Tuning a nanobody against a DUF3572 protein

The target is a DUF3572 domain-containing protein from Alphaproteobacteria, possibly just one domain of it: MKAEQAETIALQAIAYIGANEYALNALMSQSGMGPDDLRENLTDPAFLAGIMDFLLADEGNLLAFCEEINCQPELIVSARRALPGAENLWDG

The starting binder is a 113-residue nanobody: DVQLQASGGGSVQAGGSLRLSCVASQNLSRFNAVGWYRQVPGSQRERVALIVGGLIYYAGSVEGRFTISRDNAKNSIYLQMNNLKPEDSAVYYCRAYTIDSYWGQGTQVTVSS

The predicted pose of the binder on its target:
């Protein structure tokens, strides 16, 4: 997957989180980030990678997001790999 | 396929206003994110304004002067540009996002001193 498509998918994830009160509350509870942080950082590839990490760690929100955009979770994994810091994600 | 057609560019003196329009060939409501970009020759495209779900982003250089909006009933994305400056001169491109992204052809904005 090319970085441009991964960024497009990450922007869809931000739209999902910003529009879903449950998902936004989960992000705020786990990371302290709020709507202002989403707005201010949505152009930063490293921030987008963190948003994808949030979704990949939260199965409920991941599956709901994938259903909304009509994709399989494997697409989200592929998008994460095309964003900064992917090697460290898998060191586990 | 989705086609985006941008219009409303032109020449205006500094301090003037322009309203850009971008019409989608399909139902715009299926796009969770839409935006406007601009490009000056020799530079990369710059993000000007985005609507991402319920969030609106503006580049610092245009905040307070530009307003992005969308009208899903008209399949249209708008950029109201007020208090234009010569440094706003560029080709402006609209963009709509799903899993893929789609670009309009550019519309030229030229701001004279």
């Amino acid at each position: 997957m090319k970085a441009e498509q991964a960024e497009t998918i990450a922007l869809q994830a931000i739209a999902y989180i910003g529009a879903n009160e449950y998902a936004l509350n989960a992000l705020m509870s786990q990371s302290g980030m709020g709507p202002d942080d989403l707005r201010e950082n949505l152009t930063d590839p490293a921030f987008l990678a963190g948003i994808m990490d949030f979704l990949l760690a939260d199965e409920g929100n991941l599956l709901a997001f994938c259903e909304e955009i009509n994709c399989q979770p494997e697409l989200i994994v592929s998008a994460r790999r095309a964003l900064p810091g992917a090697e460290n994600l898998w060191d586990g | 396929d989705v086609q985006l057609q941008a219009s409303g560019g032109g020449s205006v003196q500094a301090g003037g206003s322009l309203r850009l329009s971008c019409v989608a060939s399909q139902n715009l409501s299926r796009f969770n994110a839409v935006g406007w970009y601009r490009q000056v020759p020799g530079s990369q495209r710059e993000r000007v304004a985005l609507i991402v779900g319920g969030l609106i982003y503006y580049a610092g250089s245009v905040e307070g002067r530009f307003t992005i909006s969308r009208d899903n009933a008209k399949n249209s994305i708008y950029l109201q540009m007020n208090n234009l400056k010569p440094e706003d001169s560029a080709v402006y491109y609209c963009r709509a996002y799903t899993i893929d992204s789609y670009w309009g052809q550019g519309t030229q904005v030229t701001v004279s001193s």

Residues are numbered sequentially along each chain, without an antibody numbering scheme. The site is mostly helical, taking in the target's Glu4 to Ala15, a second patch from Pro35 to the loop residues Leu42 and Thr43, and Glu68, Ile69 and Leu75. Initially, the binder's CDR3 lies along the first helix, its CDR2 covers the target's Ile14, Ala15, Leu38, Leu42 and Thr43, and its CDR1 reaches the target's Gln12. Plausible as they may look, all structures and binding effects here are computed, not measured. Each round mutates the best design so far, the incumbent.

Round 1. Predicted affinity for the Y97F and I99R variant goes down. In the incumbent's CDR3, Tyr97 rests on the target's Thr8 and Leu11, and Ile99 on its Ile9 and Leu75. The variant cannot be placed reliably. A charge against that hydrophobic pair could be costly, but neither mutation is tested alone.

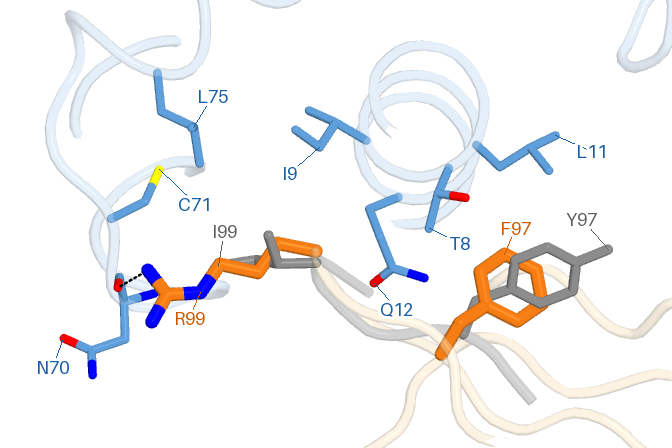
Y97F and I99R near target Thr8, Ile9, Leu11 and Leu75, with old side chains gray, new ones orange and target residues blue. The close-ups each come from a single predicted structure, whose polar contacts are dashed; the text goes by what most predictions agree on, which may be fewer bonds.

Round 2. With V52F and I99L, the binder is predicted to bind much less tightly. Val52 in CDR2 nestles against the target's Ile14, Ala15 and Leu42, where a phenyl ring may not fit. Again the model finds no dependable pose, and the reshaped binder residue 99 could also contribute.

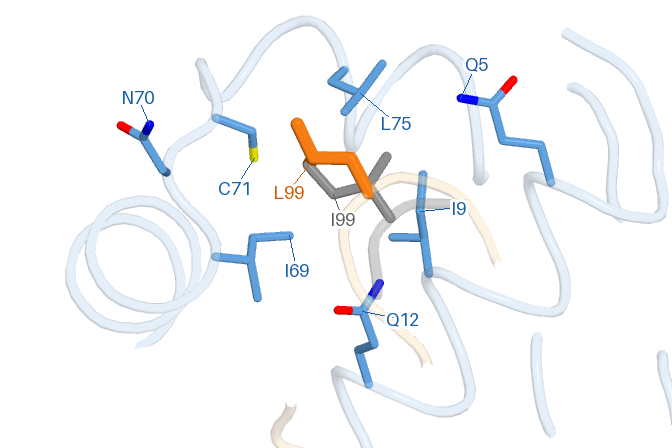
I99L near target Ile9, Ile69 and Leu75.

Round 3. Carrying N32H and Y57H, the binder is predicted to be about as strong as the incumbent. In CDR1, Asn32 hydrogen-bonds to the target's Gln12, whereas His32 bonds to its Glu68 and touches its Ala15. In CDR2, His57 keeps the tyrosine's contacts with target Leu42 and Thr43. CDR3 adds backbone hydrogen bonds to target Gln5 and Gln12, yet there is no net gain, and the starting design stays.

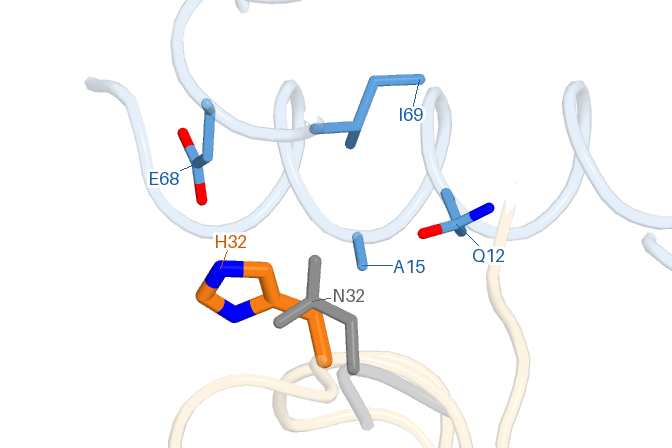
N32H with target Gln12, Ala15 and Glu68.

Round 4. Relative to the incumbent, G53L with S101T is predicted to strongly disfavor complex formation. Gly53 in CDR2 only grazes the target's Ala15, as Ser101 in CDR3 does its Glu4 and Thr8. No trustworthy pose emerges, so crowding where the glycine stood is only a guess.

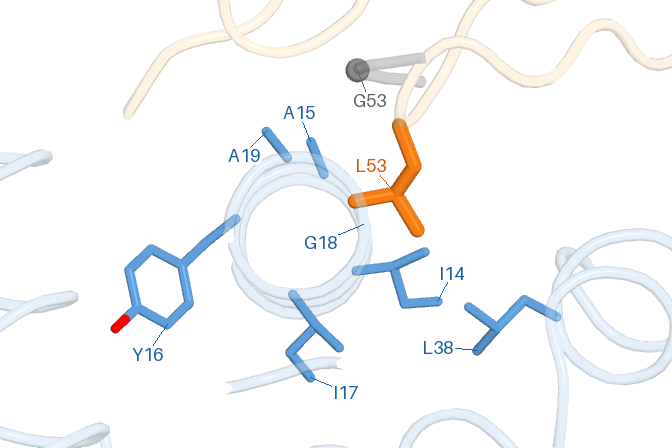
G53L near target Ile14, Ala15 and Gly18.

Round 5. If Y57W is tested, it is expected to come out far ahead, and it becomes the incumbent. Binder Trp57 lies on the same target residues as the tyrosine, Leu42 and Thr43. The broader indole may cover this loop better, although unchanged partners hardly explain so large a gain.

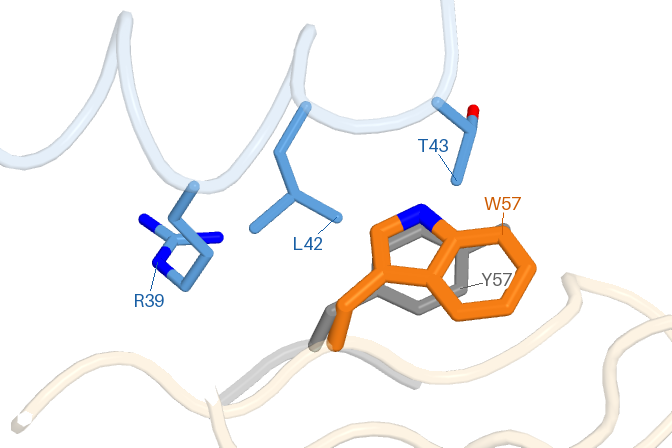
Y57W with target Arg39, Leu42 and Thr43.

Round 6. In the I56W variant, the modelled association is weaker than in the incumbent. Both side chains at this CDR2 position merely brush the target's Arg39, and the binder's neighboring Leu55 loses its contact with that arginine. The added bulk seems to disturb the loop without gaining anything.

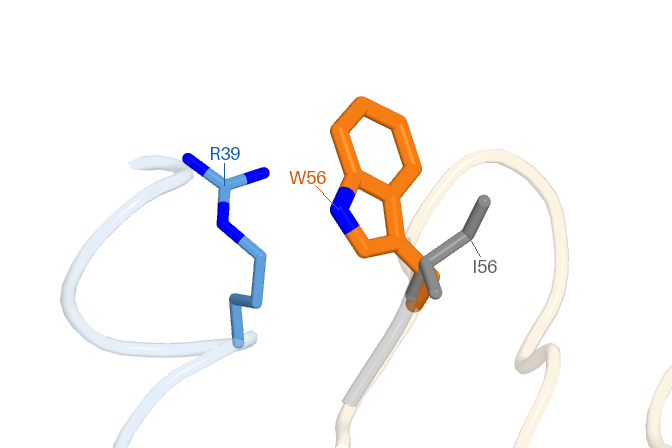
I56W beside target Arg39.

Round 7. Predicted affinity for the T98D variant goes up, and the mutation is kept. Thr98 in CDR3 has little contact with the target's Thr8 and Gln12, while Asp98 makes a backbone hydrogen bond to that glutamine. The aspartate may help indirectly by positioning the loop, since a similar bond appears in round 3 without a net gain.

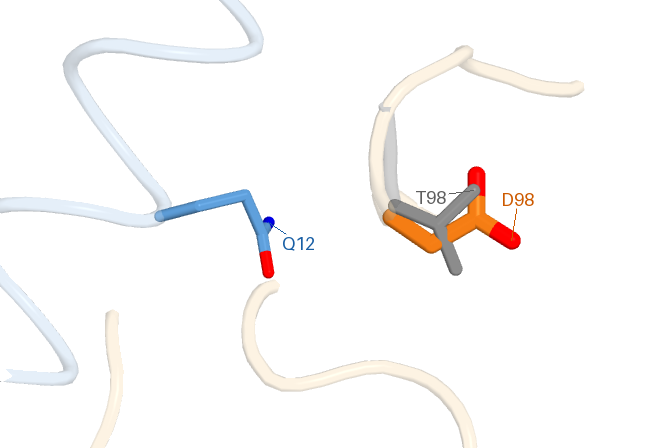
T98D beside target Gln12.

Round 8. With G53L alone, the binder is predicted to bind far less tightly. Leu53 now presses on the target's Gln12 and Ala15, but the binder's Val52 leaves target Ile14 and Leu42, and its Leu55 leaves target Leu38. Despite new contacts elsewhere, the leucine seems to lever CDR2 off its hydrophobic seat, which could also account for round 4.

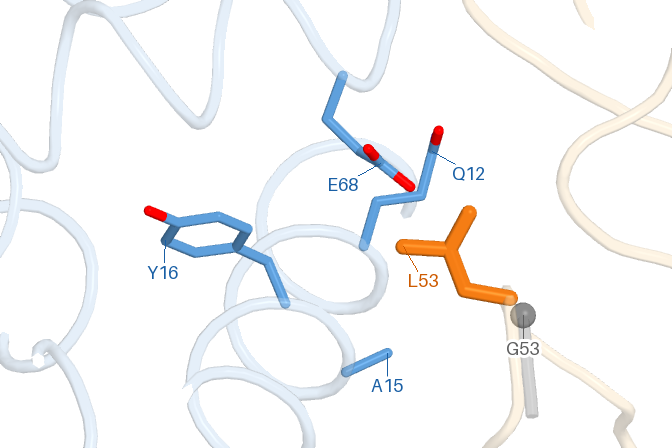
G53L with target Gln12 and Ala15, the old binder laid onto the new pose.

Round 9. Carrying S101I, the binder is predicted to be weaker than the incumbent. Ile101 in CDR3 lies against the target's Glu4 and Gln5, but the salt bridge from binder Arg95 to that glutamate disappears, as does binder Val52's contact with target Leu11. A purely nonpolar side chain probably suits this polar end of the helix poorly.

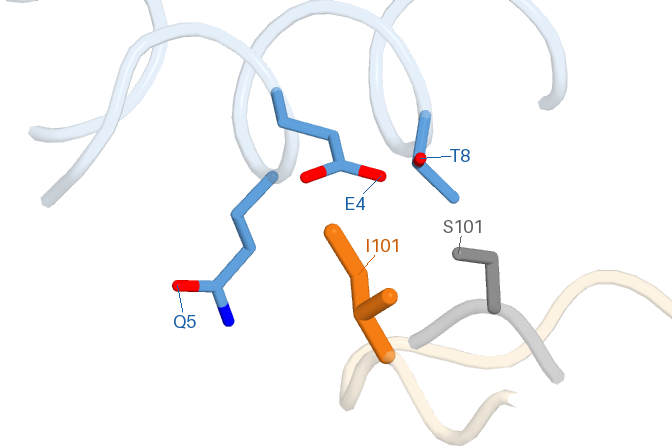
S101I with target Glu4, Gln5 and Thr8.

Round 10. Relative to the incumbent, V52L is predicted to disfavor complex formation heavily. Binder Val52 touches the target's Leu11, Ile14, Ala15 and Leu42, of which leucine retains only Ala15. The binder's Asn32 also switches from target Gln12 to Glu68. As with phenylalanine in round 2, the larger side chain seems not to fit this hollow.

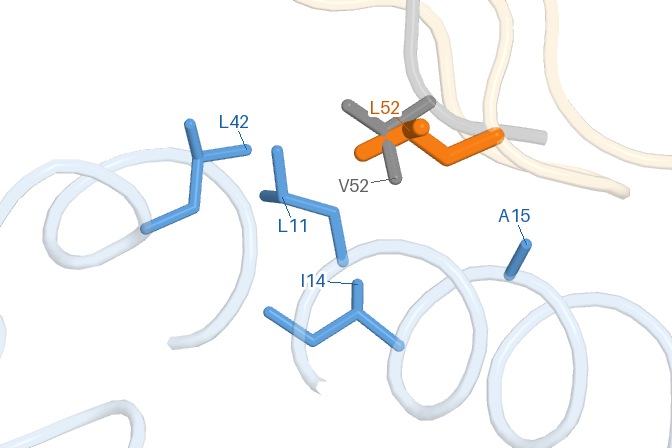
V52L with target Leu11, Ile14, Ala15 and Leu42.

Round 11. If W57E with D98G is tested, it is expected to fall far behind the incumbent. Binder Glu57 keeps the target's Leu42 but loses its Thr43, while Gly98 preserves the backbone bond to target Gln12. A charge beside leucine and a looser CDR3 are both plausible costs, and this round cannot separate them.

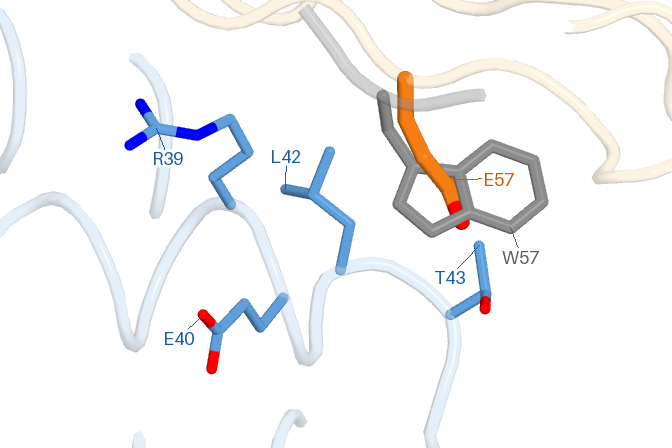
W57E with target Arg39, Leu42 and Thr43.

Round 12. In the W57N variant, the modelled association is about as strong as in the incumbent, so tryptophan stays. Binder Asn57 gives up the target's Thr43, still touches its Leu42, and hydrogen-bonds to the backbone of its Arg39. That bond may offset the lost surface, so a large ring is apparently not essential.

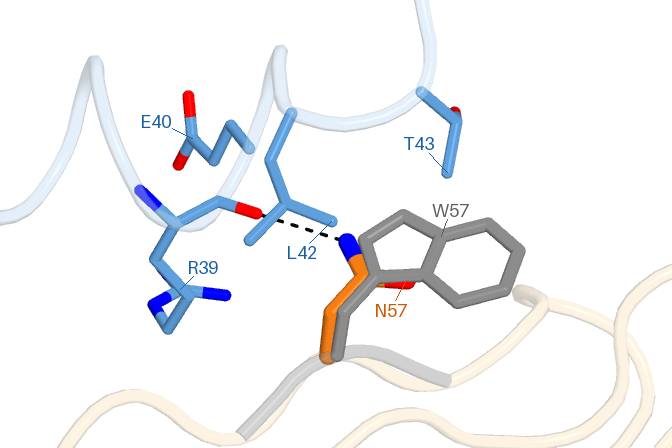
W57N with target Arg39, Leu42 and Thr43.

Round 13. Predicted affinity for the L55H variant drops sharply. Leu55 in CDR2 sits on the target's Leu38 and Arg39, and histidine keeps both while adding its Pro35. The contacts alone do not explain the loss, though a polar ring may be a poor match for the leucine beneath it.

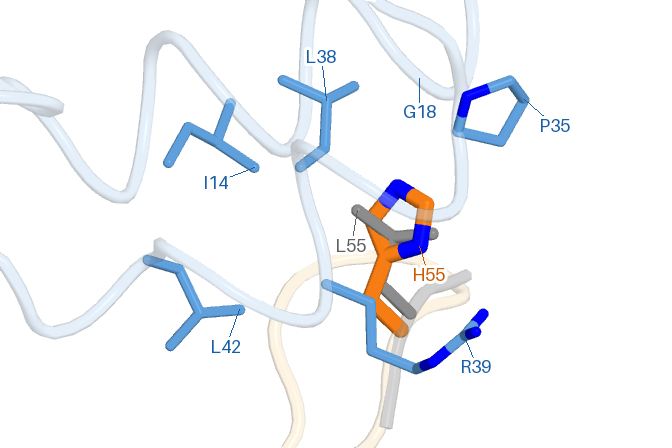
L55H with target Pro35, Leu38 and Arg39.

Round 14. With Y97M and D100N, the binder is predicted to bind more tightly, and both are carried forward. In CDR3, Met97 preserves the tyrosine's packing on target Thr8 and Leu11 and its backbone bond to target Gln12, while Asn100 loses the aspartate's hydrogen bond to target Gln5. Binder Ile99 leaves target Leu75, but new polar links form: binder Arg95 to target Glu7, Ser101 to target Glu4, and the Ile99 backbone to target Gln5. A flexible methionine or less negative charge near this acidic helix could help, but neither mutation is isolated.

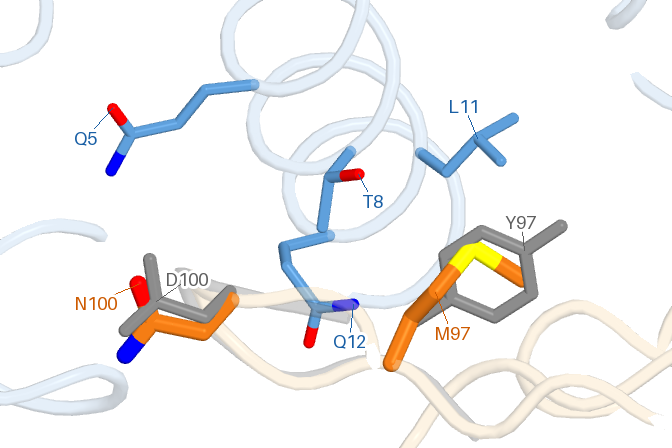
Y97M and D100N with target Gln5, Thr8, Leu11 and Gln12.

Round 15. Carrying N100W, the binder is predicted to be about as strong as the incumbent, which stays. Binder Asn100 only skims the target's Gln5 and Thr8, and tryptophan leans on that glutamine. The position seems peripheral enough to accept bulk without profiting from it.

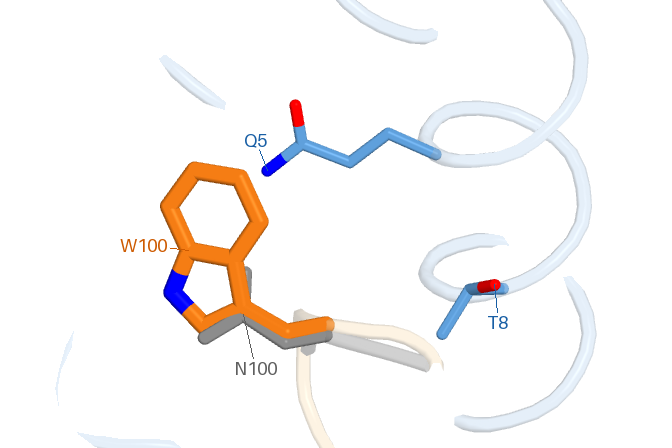
N100W with target Gln5 and Thr8.

Round 16. Relative to the incumbent, L55I with S101Y is predicted to leave complex formation about unchanged, and neither is kept. Binder Ile55 retains the target's Leu38 and Arg39. Tyr101 keeps serine's hydrogen bond to target Glu4 and adds packing along the helix, but binder Arg95 loses target Glu7 and framework Trp103 loses its bond to target Glu4. Gains and losses may cancel.

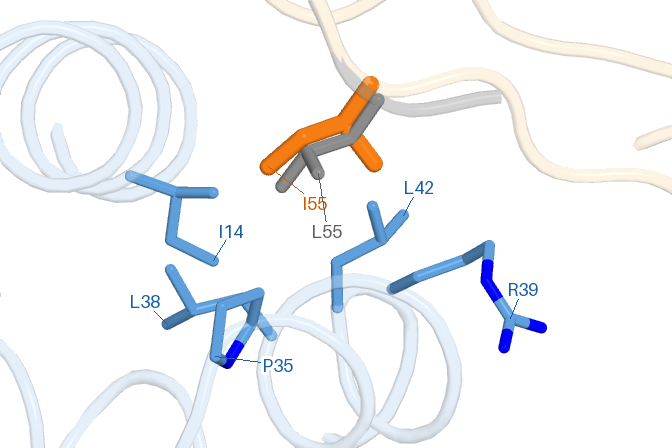
L55I with target Leu38, Arg39 and Leu42.

Round 17. If L50R is tested, it is expected to come out far behind the incumbent. Leu50 in CDR2 lies just within reach of the target's Leu42 and Thr43. The variant has no reliable pose to inspect, but a long, charged side chain may be hard to accommodate there.

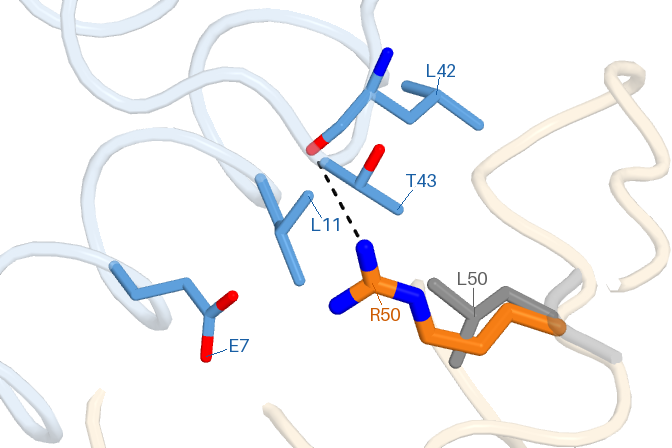
L50R near target Leu11, Leu42 and Thr43.

The best design is that of round 14, with Y57W, Y97M, T98D and D100N. Its interface is modelled confidently, and it is predicted to bind far better than the start: DVQLQASGGGSVQAGGSLRLSCVASQNLSRFNAVGWYRQVPGSQRERVALIVGGLIWYAGSVEGRFTISRDNAKNSIYLQMNNLKPEDSAVYYCRAMDINSYWGQGTQVTVSS

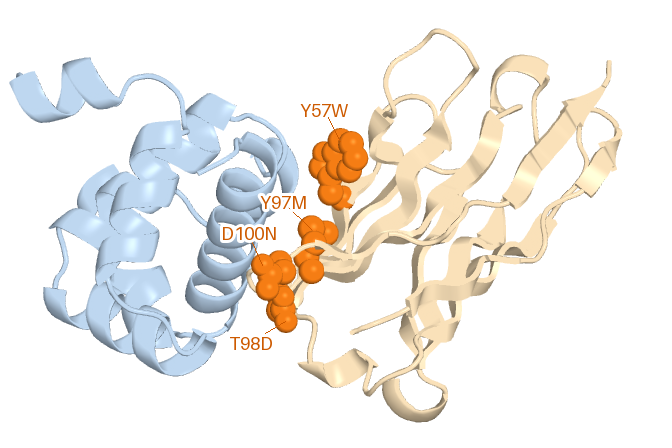
The final complex, with the target pale blue, the binder pale orange and side chains that differ from the start as orange spheres.

The predictions favor a snug CDR2 on the target's hydrophobic patch: valine at binder position 52 against target Leu11, Ile14, Ala15 and Leu42, glycine at 53, and an aliphatic side chain at 55 on target Leu38. Binder position 57 does best with tryptophan over target Leu42 and Thr43, or asparagine bonding to the nearby backbone.

Along the first helix, the favored design pairs hydrophobic packing by binder Met97 with a polar network. Binder Asn32 and the backbones of Met97 and Asp98 engage target Gln12, and Ile99 bonds through its backbone to target Gln5 while resting on target Ile69. Binder Arg95 and framework Arg47 supply positive charge for the target's Glu4 and Glu7, with Ser101 and Trp103 hydrogen-bonding to the former. Binder position 100 appears tolerant of bulk. The predictions argue against enlarging binder positions 52, 53 or 56, and against arginine at 50, histidine at 55 or isoleucine at 101. Extra contacts at a mutated residue appear to be worth little when they displace its neighbors.